User: The target is a carrier domain-containing protein from Actinomycetota, possibly just one domain of it: MTDQDKTLAVITQFLTRADKSTDDVSPTTGLYGDGLELDSLEAAELSAMLEDEFGNDPFSSGDELPQTVGDILAFYEVAAPA

The starting design is an 88-residue minibinder: SPEILRVRRKGERRTVLLRDERGATHLLMYLNPRNFVEVIYDKSRRPPYSVRVFRGGVPRELEYFSSPADVIMAVISKRRRVREELEQ

Structure prediction before any mutation:
């Protein structure tokens, strides 16, 4: 699996376990509001899952919280160097 | 008895979401069995959110929040600090 595929698998697993739709997951899909509709606990849970899987966490690494699925994907694509 | 809504494990890391008998939601984010961050959302309280750390099974650093953004920031900060202390 590619790194992007691994990241999408984690996000999809989270959504499935939270009983949320996975039909329209794309890089432009928003994490909150009119997108995935994550609340604060769901966002914290996803943050923890991503850190557990990859060792770093897009929610903690910048000045701003990620806003879209694409923001999460881009984080791991760029920040991946050891 | 509390209702477990979902559980995820990876090694010693574990995330548990549950609803207690009063309907409040608990999110437990384990770094290992004795070191974790707990968030409770209880809509009957003001402020409705609480966040605390368990270190070696002992609760510490309890804070209360009204704002969801403040909850996320507190969770991130507390998890990072616990992780750093465990790595020392």
């Amino acid at each position: 699996m590619t790194d992007q595929d691994k990241t999408l698998a984690v996000i999809t697993q989270f959504l499935t376990r939270a009983d949320k739709s996975t039909d329209d997951v794309s890089p432009t899909t928003g994490l909150y509001g009119d997108g995935l509709e994550l609340d604060s606990l769901e966002a914290a849970e996803l943050s923890a899952m991503l850190e557990d899987e990859f060792g770093n966490d897009p929610f903690s690494s910048g000045d701003e919280l990620p806003q879209t699925v694409g923001d999460i994907l881009a984080f791991y694509e760029v920040a991946a160097p050891a | 008895s509390p209702e477990i809504l979902r559980v995820r494990r990876k090694g010693e890391r574990r995330t548990v979401l549950l609803r207690d008998e009063r309907g409040a939601t608990h999110l437990l984010m384990y770094l290992n069995p004795r070191n974790f961050v707990e968030v409770i959302y209880d809509k009957s309280r003001r402020p409705p959110y609480s966040v605390r750390v368990f270190r070696g099974g002992v609760p510490r650093e309890l804070e209360y929040f009204s704002s969801p953004a403040d909850v996320i920031m507190a969770v991130i900060s507390k998890r990072r600090r616990v992780r750093e202390e465990l790595e020392q």

Where do they meet?

Model: All structures and effects on binding here are computed, with none measured. The binder's strands and helix cover a helical stretch of the target, where nonpolar Leu41, Ala44, Ala48 and Met49 lie among acidic Glu45, Glu51, Asp52 and Glu53. The first strand also reaches target Arg17 and Ala18, while the binder's helix reaches target Phe59, Ser60 and Leu65.

User: Explain what the binder edit Ala24→Asn does to binding.

Model: Ala24, on strand 3, has no lasting contact with the target, and the edit leaves predicted binding about unchanged. Asparagine finds no partner either, which probably explains why. The starting design remains the current lead.

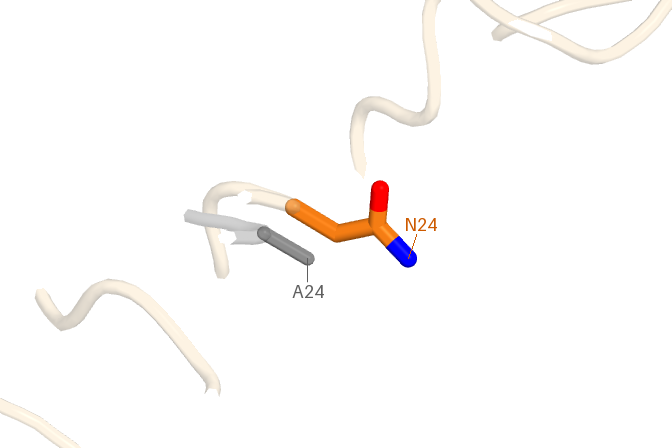
Ala24→Asn, with the old side chain gray and the new one orange; target residues, blue in other close-ups, are too distant to draw. Each close-up shows one of several predicted models, with close polar atoms joined by dashes; the text goes by what most predictions agree on, which may be fewer bonds.

User: Would Arg13→Tyr make the binder better?

Model: Arg13, on strand 2, forms a salt bridge with target Asp52. Tyrosine probably won't help; the prediction is far worse. No reliable bound arrangement emerges, so the cause is uncertain, but a bulky ring may fit poorly beside that acid.

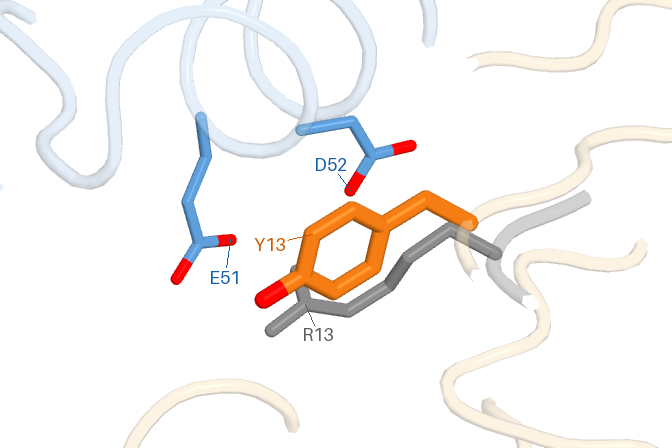
Arg13→Tyr, overlaid on the earlier design's pose, with target Glu51 and Asp52.

User: Does Tyr49→Leu hurt binding?

Model: Tyr49, on strand 5, rests against target Leu41. Yes, the edit is predicted to hurt. Leucine only grazes target Ser40 and Leu41, and binder Arg79 loses contact with target Ala48. A shorter, branched side chain may cover this spot less well than a flat ring.

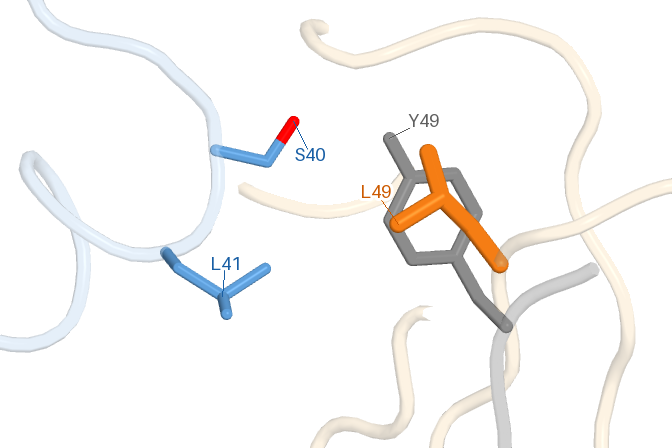
Tyr49→Leu beside target Ser40 and Leu41.

User: Tell me whether Leu27→Ser affects binding.

Model: Leu27, on strand 3, nestles against target Leu41, Ala44 and Glu45. The edit seems to matter: modelled binding weakens sharply. The binder can no longer be placed with confidence, plausibly because small, polar serine leaves the central nonpolar patch uncovered.

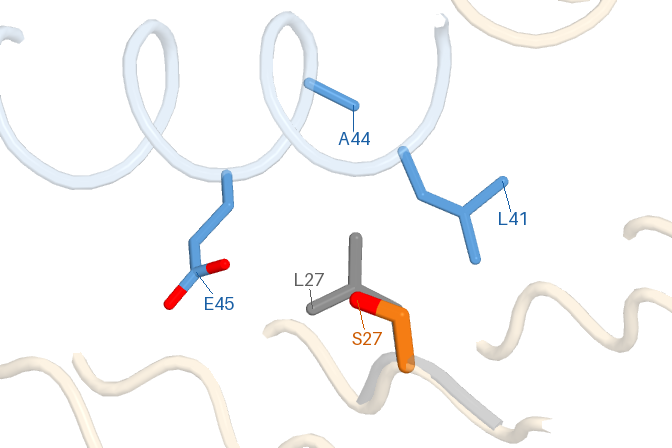
Leu27→Ser, overlaid on the earlier design's pose, with target Leu41, Ala44 and Glu45.

User: How should the Arg6→Asp candidate rank against the current lead?

Model: Arg6, on strand 1, touches target Arg17 and Ala18 and forms a salt bridge with Glu45. The candidate is predicted to rank far below the lead. Its placement is uncertain, but aspartate would presumably turn attraction to Glu45 into repulsion.

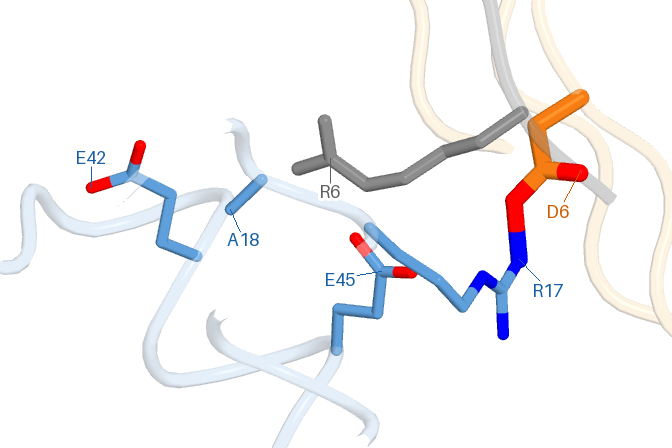
Arg6→Asp with target Arg17, Ala18, Glu42 and Glu45.

User: Say what Leu27→Tyr does to the interaction.

Model: This replaces the same leucine over target Leu41, Ala44 and Glu45, and it greatly loosens the predicted interaction. There is no dependable complex to inspect. With serine also failing, the position seems to need a nonpolar side chain of moderate size.

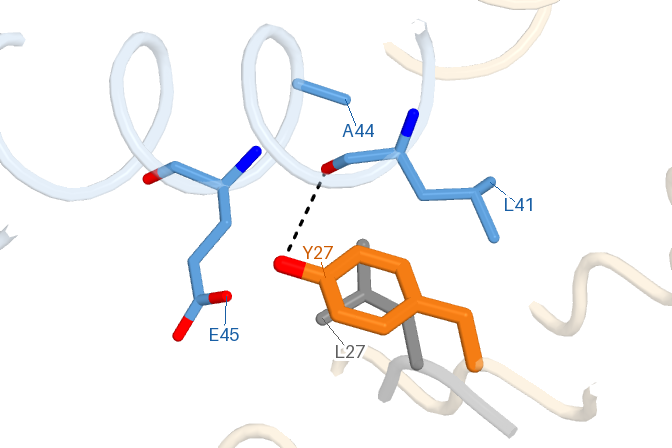
Leu27→Tyr with target Leu41, Ala44 and Glu45.

User: What does Ile76→Ala do to binding?

Model: Ile76, on the binder's helix, lies against target Phe59 and Ser60. The edit greatly enhances predicted binding. Alanine keeps both contacts, while binder Ile72 gains target Phe59 and binder Arg83 settles against Glu51, though binder Met29 loses Ala44. Removing bulk probably lets the helix seat better. This candidate becomes the current lead.

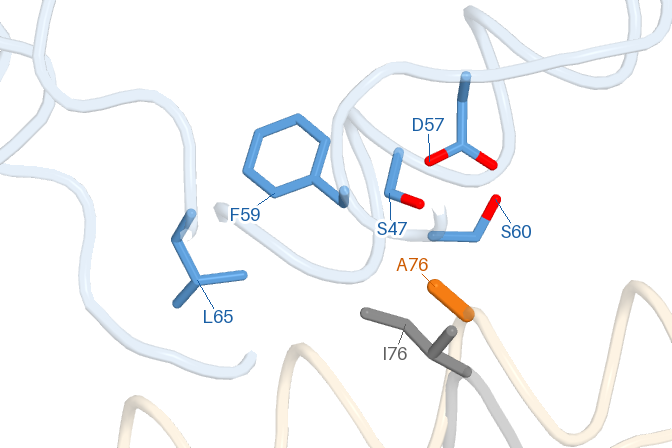
Ile76→Ala among target Ser47, Asp57, Phe59, Ser60 and Leu65.

User: Would Arg6→Phe improve that lead?

Model: Arg6 still touches target Arg17 and Ala18 and pairs with Glu45. Probably not; this looks far worse in the prediction. Phenylalanine keeps only Arg17, and binder Val7 loses its backbone hydrogen bond to that residue. Both replacements at position 6 remove the positive charge, suggesting that the Glu45 salt bridge matters.

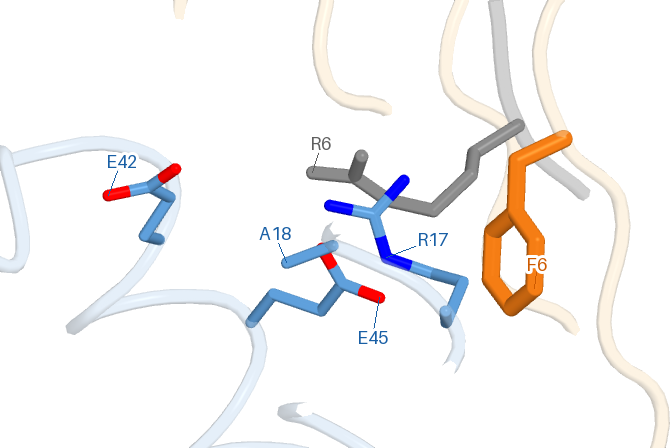
Arg6→Phe with target Arg17, Ala18, Glu42 and Glu45.

User: Does Ser77→Arg hurt binding?

Model: Ser77, on the helix, only brushes target Ser60. No, the edit is predicted to help. Arginine lies against Ser60 and hydrogen-bonds to the backbone of target Gly62, so its length probably brings that loop within reach. Binder Val71 and Arg80 also gain contacts, with target Ser40 and Ser60 respectively. The edit joins Ile76→Ala in the current lead.

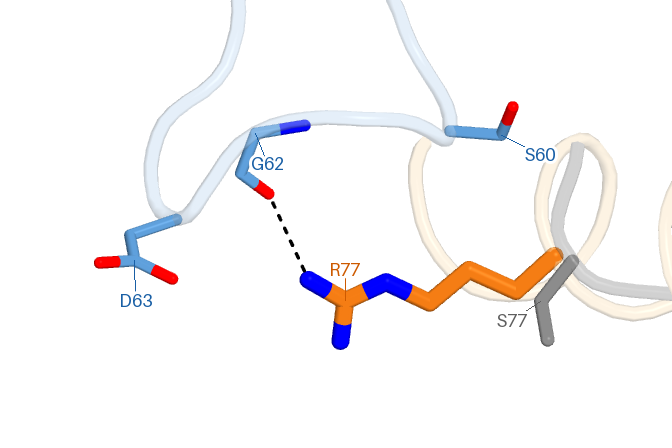
Ser77→Arg beside target Ser60, Gly62 and Asp63.

User: Tell me whether Val75→Ala affects binding.

Model: Val75, also on the helix, presses on target Ala44. The edit seems to have an effect: computed binding improves. Alanine merely skims Ala44, but binder Arg6 now rests against target Glu45, and binder Arg83 hydrogen-bonds to the backbone of Gly55. Some strand contacts with target Arg17, Ala48 and Glu53 fall away, so the smaller residue may allow a favorable shift overall. The current lead takes this edit too.

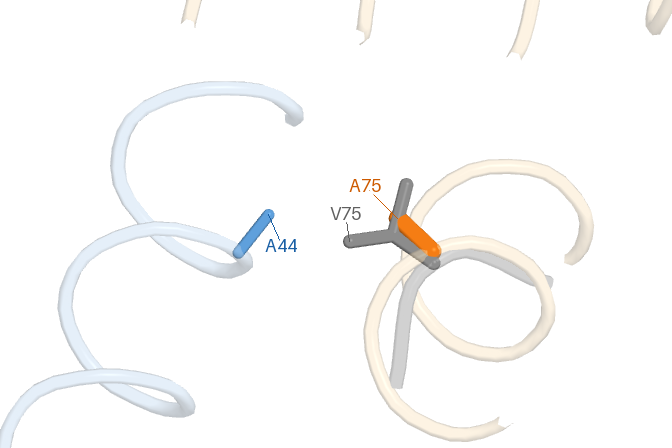
Val75→Ala opposite target Ala44.

User: Where does Arg83→His rank against the current lead?

Model: Arg83, on the helix, has that bond to target Gly55 and a salt bridge with Glu51. The candidate is predicted to rank level, so the lead stands. Histidine hydrogen-bonds to Glu51, apparently an adequate substitute here.

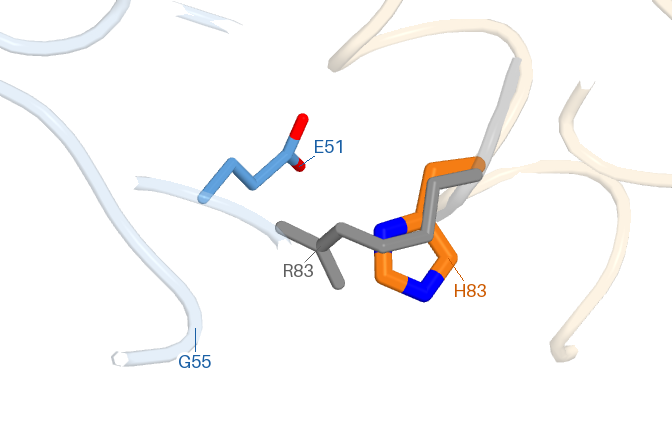
Arg83→His with target Glu51 and Gly55.

User: Say what Val71→Thr does to the interaction.

Model: Val71, on the helix, now makes only glancing contact with target Ser40. Nothing notable follows; the modelled interaction holds and the lead is unchanged. Threonine has no persistent contact, suggesting there is little to lose here.

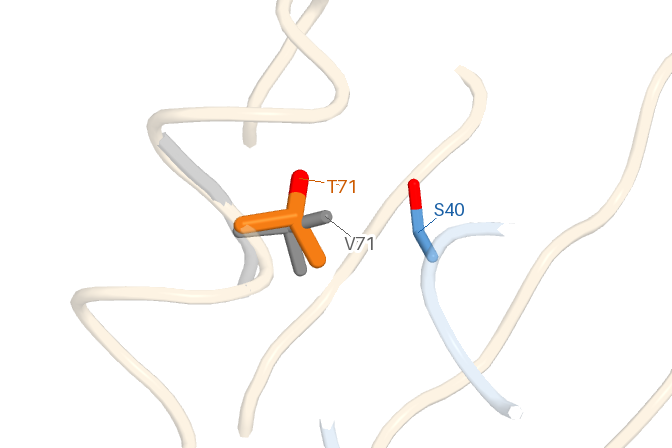
Val71→Thr near target Ser40.

User: Explain what Lys10→His does to binding.

Model: Lys10, on strand 1, forms a salt bridge with target Glu53. Predicted binding stays about the same, and the lead keeps lysine. Histidine leans on target Asp52 instead, so the bridge appears dispensable or compensated.

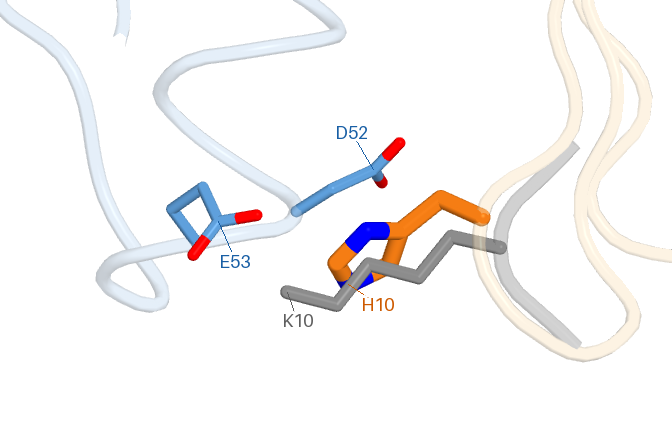
Lys10→His with target Asp52 and Glu53.

User: Would Arg13→Asn make the binder better?

Model: Arg13 still pairs with target Asp52. Probably not; predicted binding looks unchanged, and arginine stays. Asparagine touches Asp52 and hydrogen-bonds to it, so a positive charge seems optional. Tyrosine's problem may therefore be shape, although that edit belongs to the starting design, which could be less forgiving.

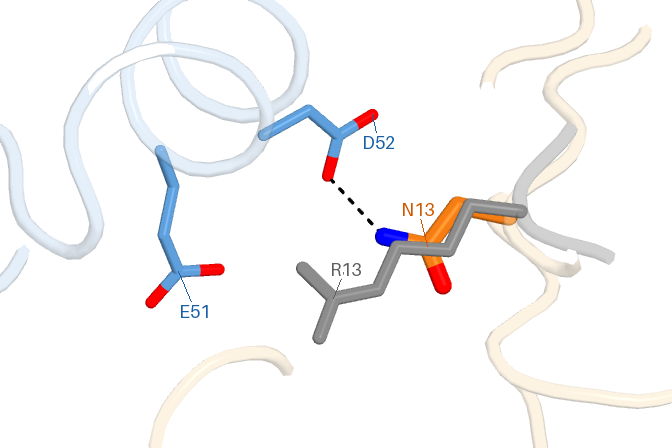
Arg13→Asn with target Glu51 and Asp52.

User: Does Ile72→Thr hurt binding?

Model: Ile72, on the helix, sits among target Ser40, Ala43, Phe59 and Leu65. No, computed binding is essentially unchanged, and the lead stands. Threonine keeps Ala43 and Leu65 and hydrogen-bonds to the backbone of Ser40, which may offset losing Phe59. Binder Tyr41 and Tyr49 also regain contact with target Leu41.

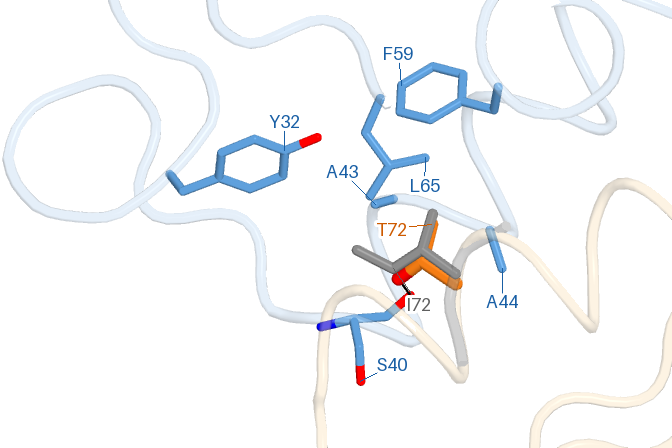
Ile72→Thr among target Tyr32, Ser40, Ala43, Ala44, Phe59 and Leu65.

User: Tell me whether Met73→Arg affects binding.

Model: Met73, on the helix, contacts target Leu65. The edit doesn't appear to alter predicted binding and is not kept. Arginine only brushes target Phe59, Asp63 and Leu65. It forms no salt bridge with the acidic loop, which may be why its charge adds nothing.

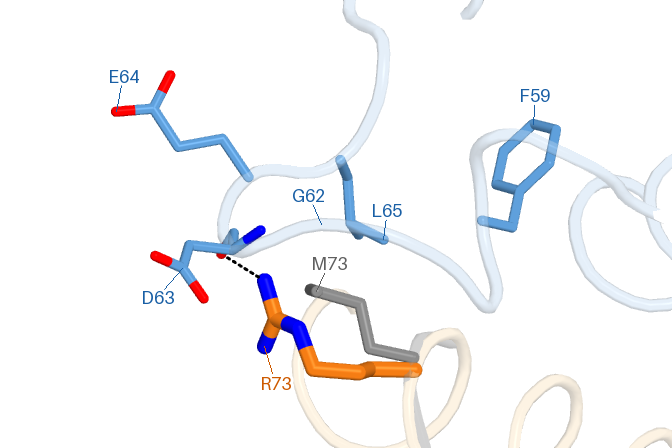
Met73→Arg near target Phe59, Gly62, Asp63, Glu64 and Leu65.

User: How should Tyr49→His rank against the current lead?

Model: In this lead, Tyr49 rests on target Ser40. The prediction puts the two designs level, so tyrosine stays. Histidine keeps the contact and adds a hydrogen bond to Ser40. Given leucine's poorer showing in the starting design, a flat ring with a polar group may be what suits this spot.

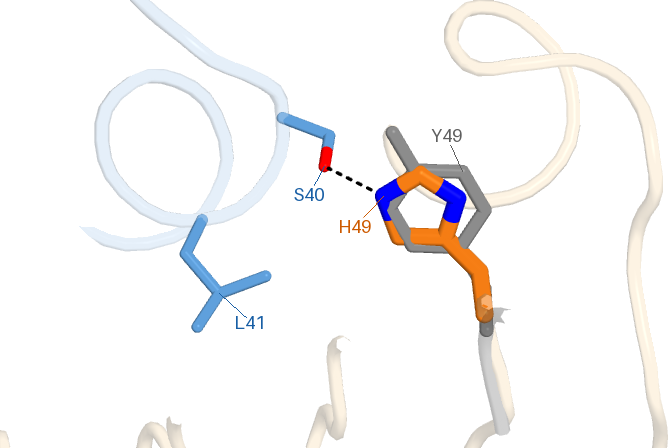
Tyr49→His beside target Ser40 and Leu41.

User: What does Arg8→Gln do to the interaction?

Model: Arg8, on strand 1, lies over target Met49 and forms a salt bridge with Asp52. The interaction is expected to hold much as it is, leaving the lead in place. Glutamine keeps Met49, touches target Arg17 and hydrogen-bonds to Glu45, plausibly making up for the lost bridge.

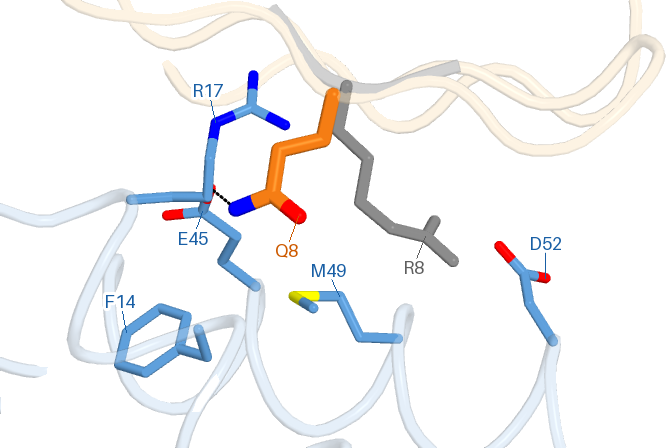
Arg8→Gln among target Phe14, Arg17, Glu45, Met49 and Asp52.

User: Explain what Arg83→Leu does to binding.

Model: Arg83 engages target Glu51 and the backbone of Gly55. The edit leaves modelled binding about the same and is not carried forward. Leucine still touches Glu51, while binder Arg80 takes over from Arg79 in pairing with that acid. As histidine is also tolerated, neighboring arginines may make this charge redundant.

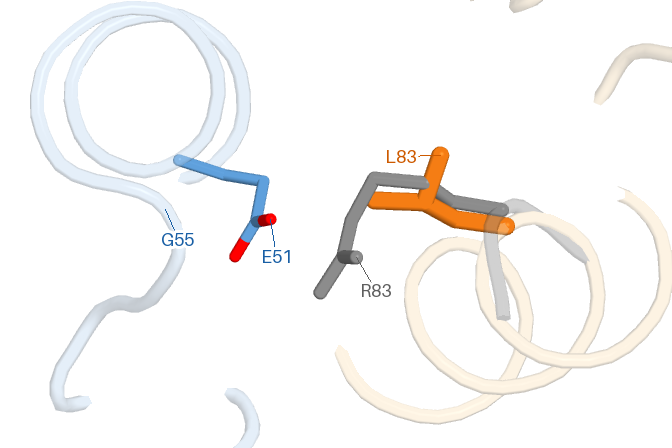
Arg83→Leu with target Glu51 and Gly55.

User: Which candidate is best overall?

Model: It is Val75→Ala/Ile76→Ala/Ser77→Arg, predicted to bind far better than the start, with a confidently modelled interface. Its sequence is: SPEILRVRRKGERRTVLLRDERGATHLLMYLNPRNFVEVIYDKSRRPPYSVRVFRGGVPRELEYFSSPADVIMAAARKRRRVREELEQ

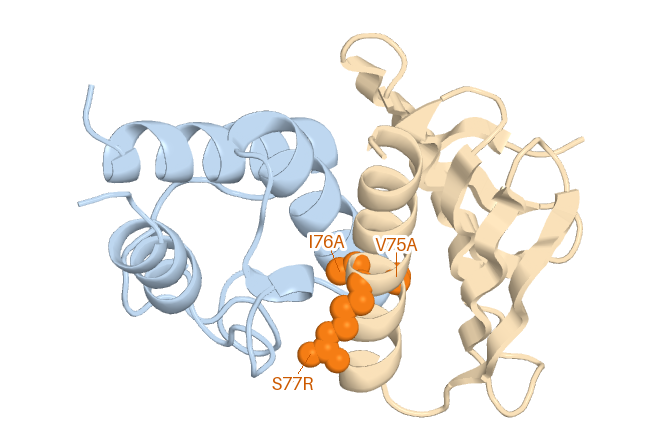
The final complex, with the target pale blue, the binder pale orange and the side chains that differ from the start as orange spheres.

User: What does this target want from a binder?

Model: The predictions favor a close nonpolar fit over target Leu41 and Ala44, bordered by partners for the target's acids. On the binder's strands, that means medium-sized, nonpolar Leu27 at the center and positively charged Arg6 facing target Glu45. On its helix, they favor small residues at 75 and 76, opposite target Ala44, Phe59 and Ser60, and a long hydrogen-bond donor at 77 to reach the Gly62 backbone.

Binder position 13 appears to suit arginine or asparagine against target Asp52, and position 49 a ring such as tyrosine or histidine. Positions 8, 10, 24, 71, 72, 73 and 83 accept the single edits tried, without predicted gain.

The predictions argue against serine or tyrosine at binder position 27, aspartate or phenylalanine at 6, and branched bulk at 75 and 76. At least in the starting design, they also disfavor tyrosine at 13 and leucine at 49.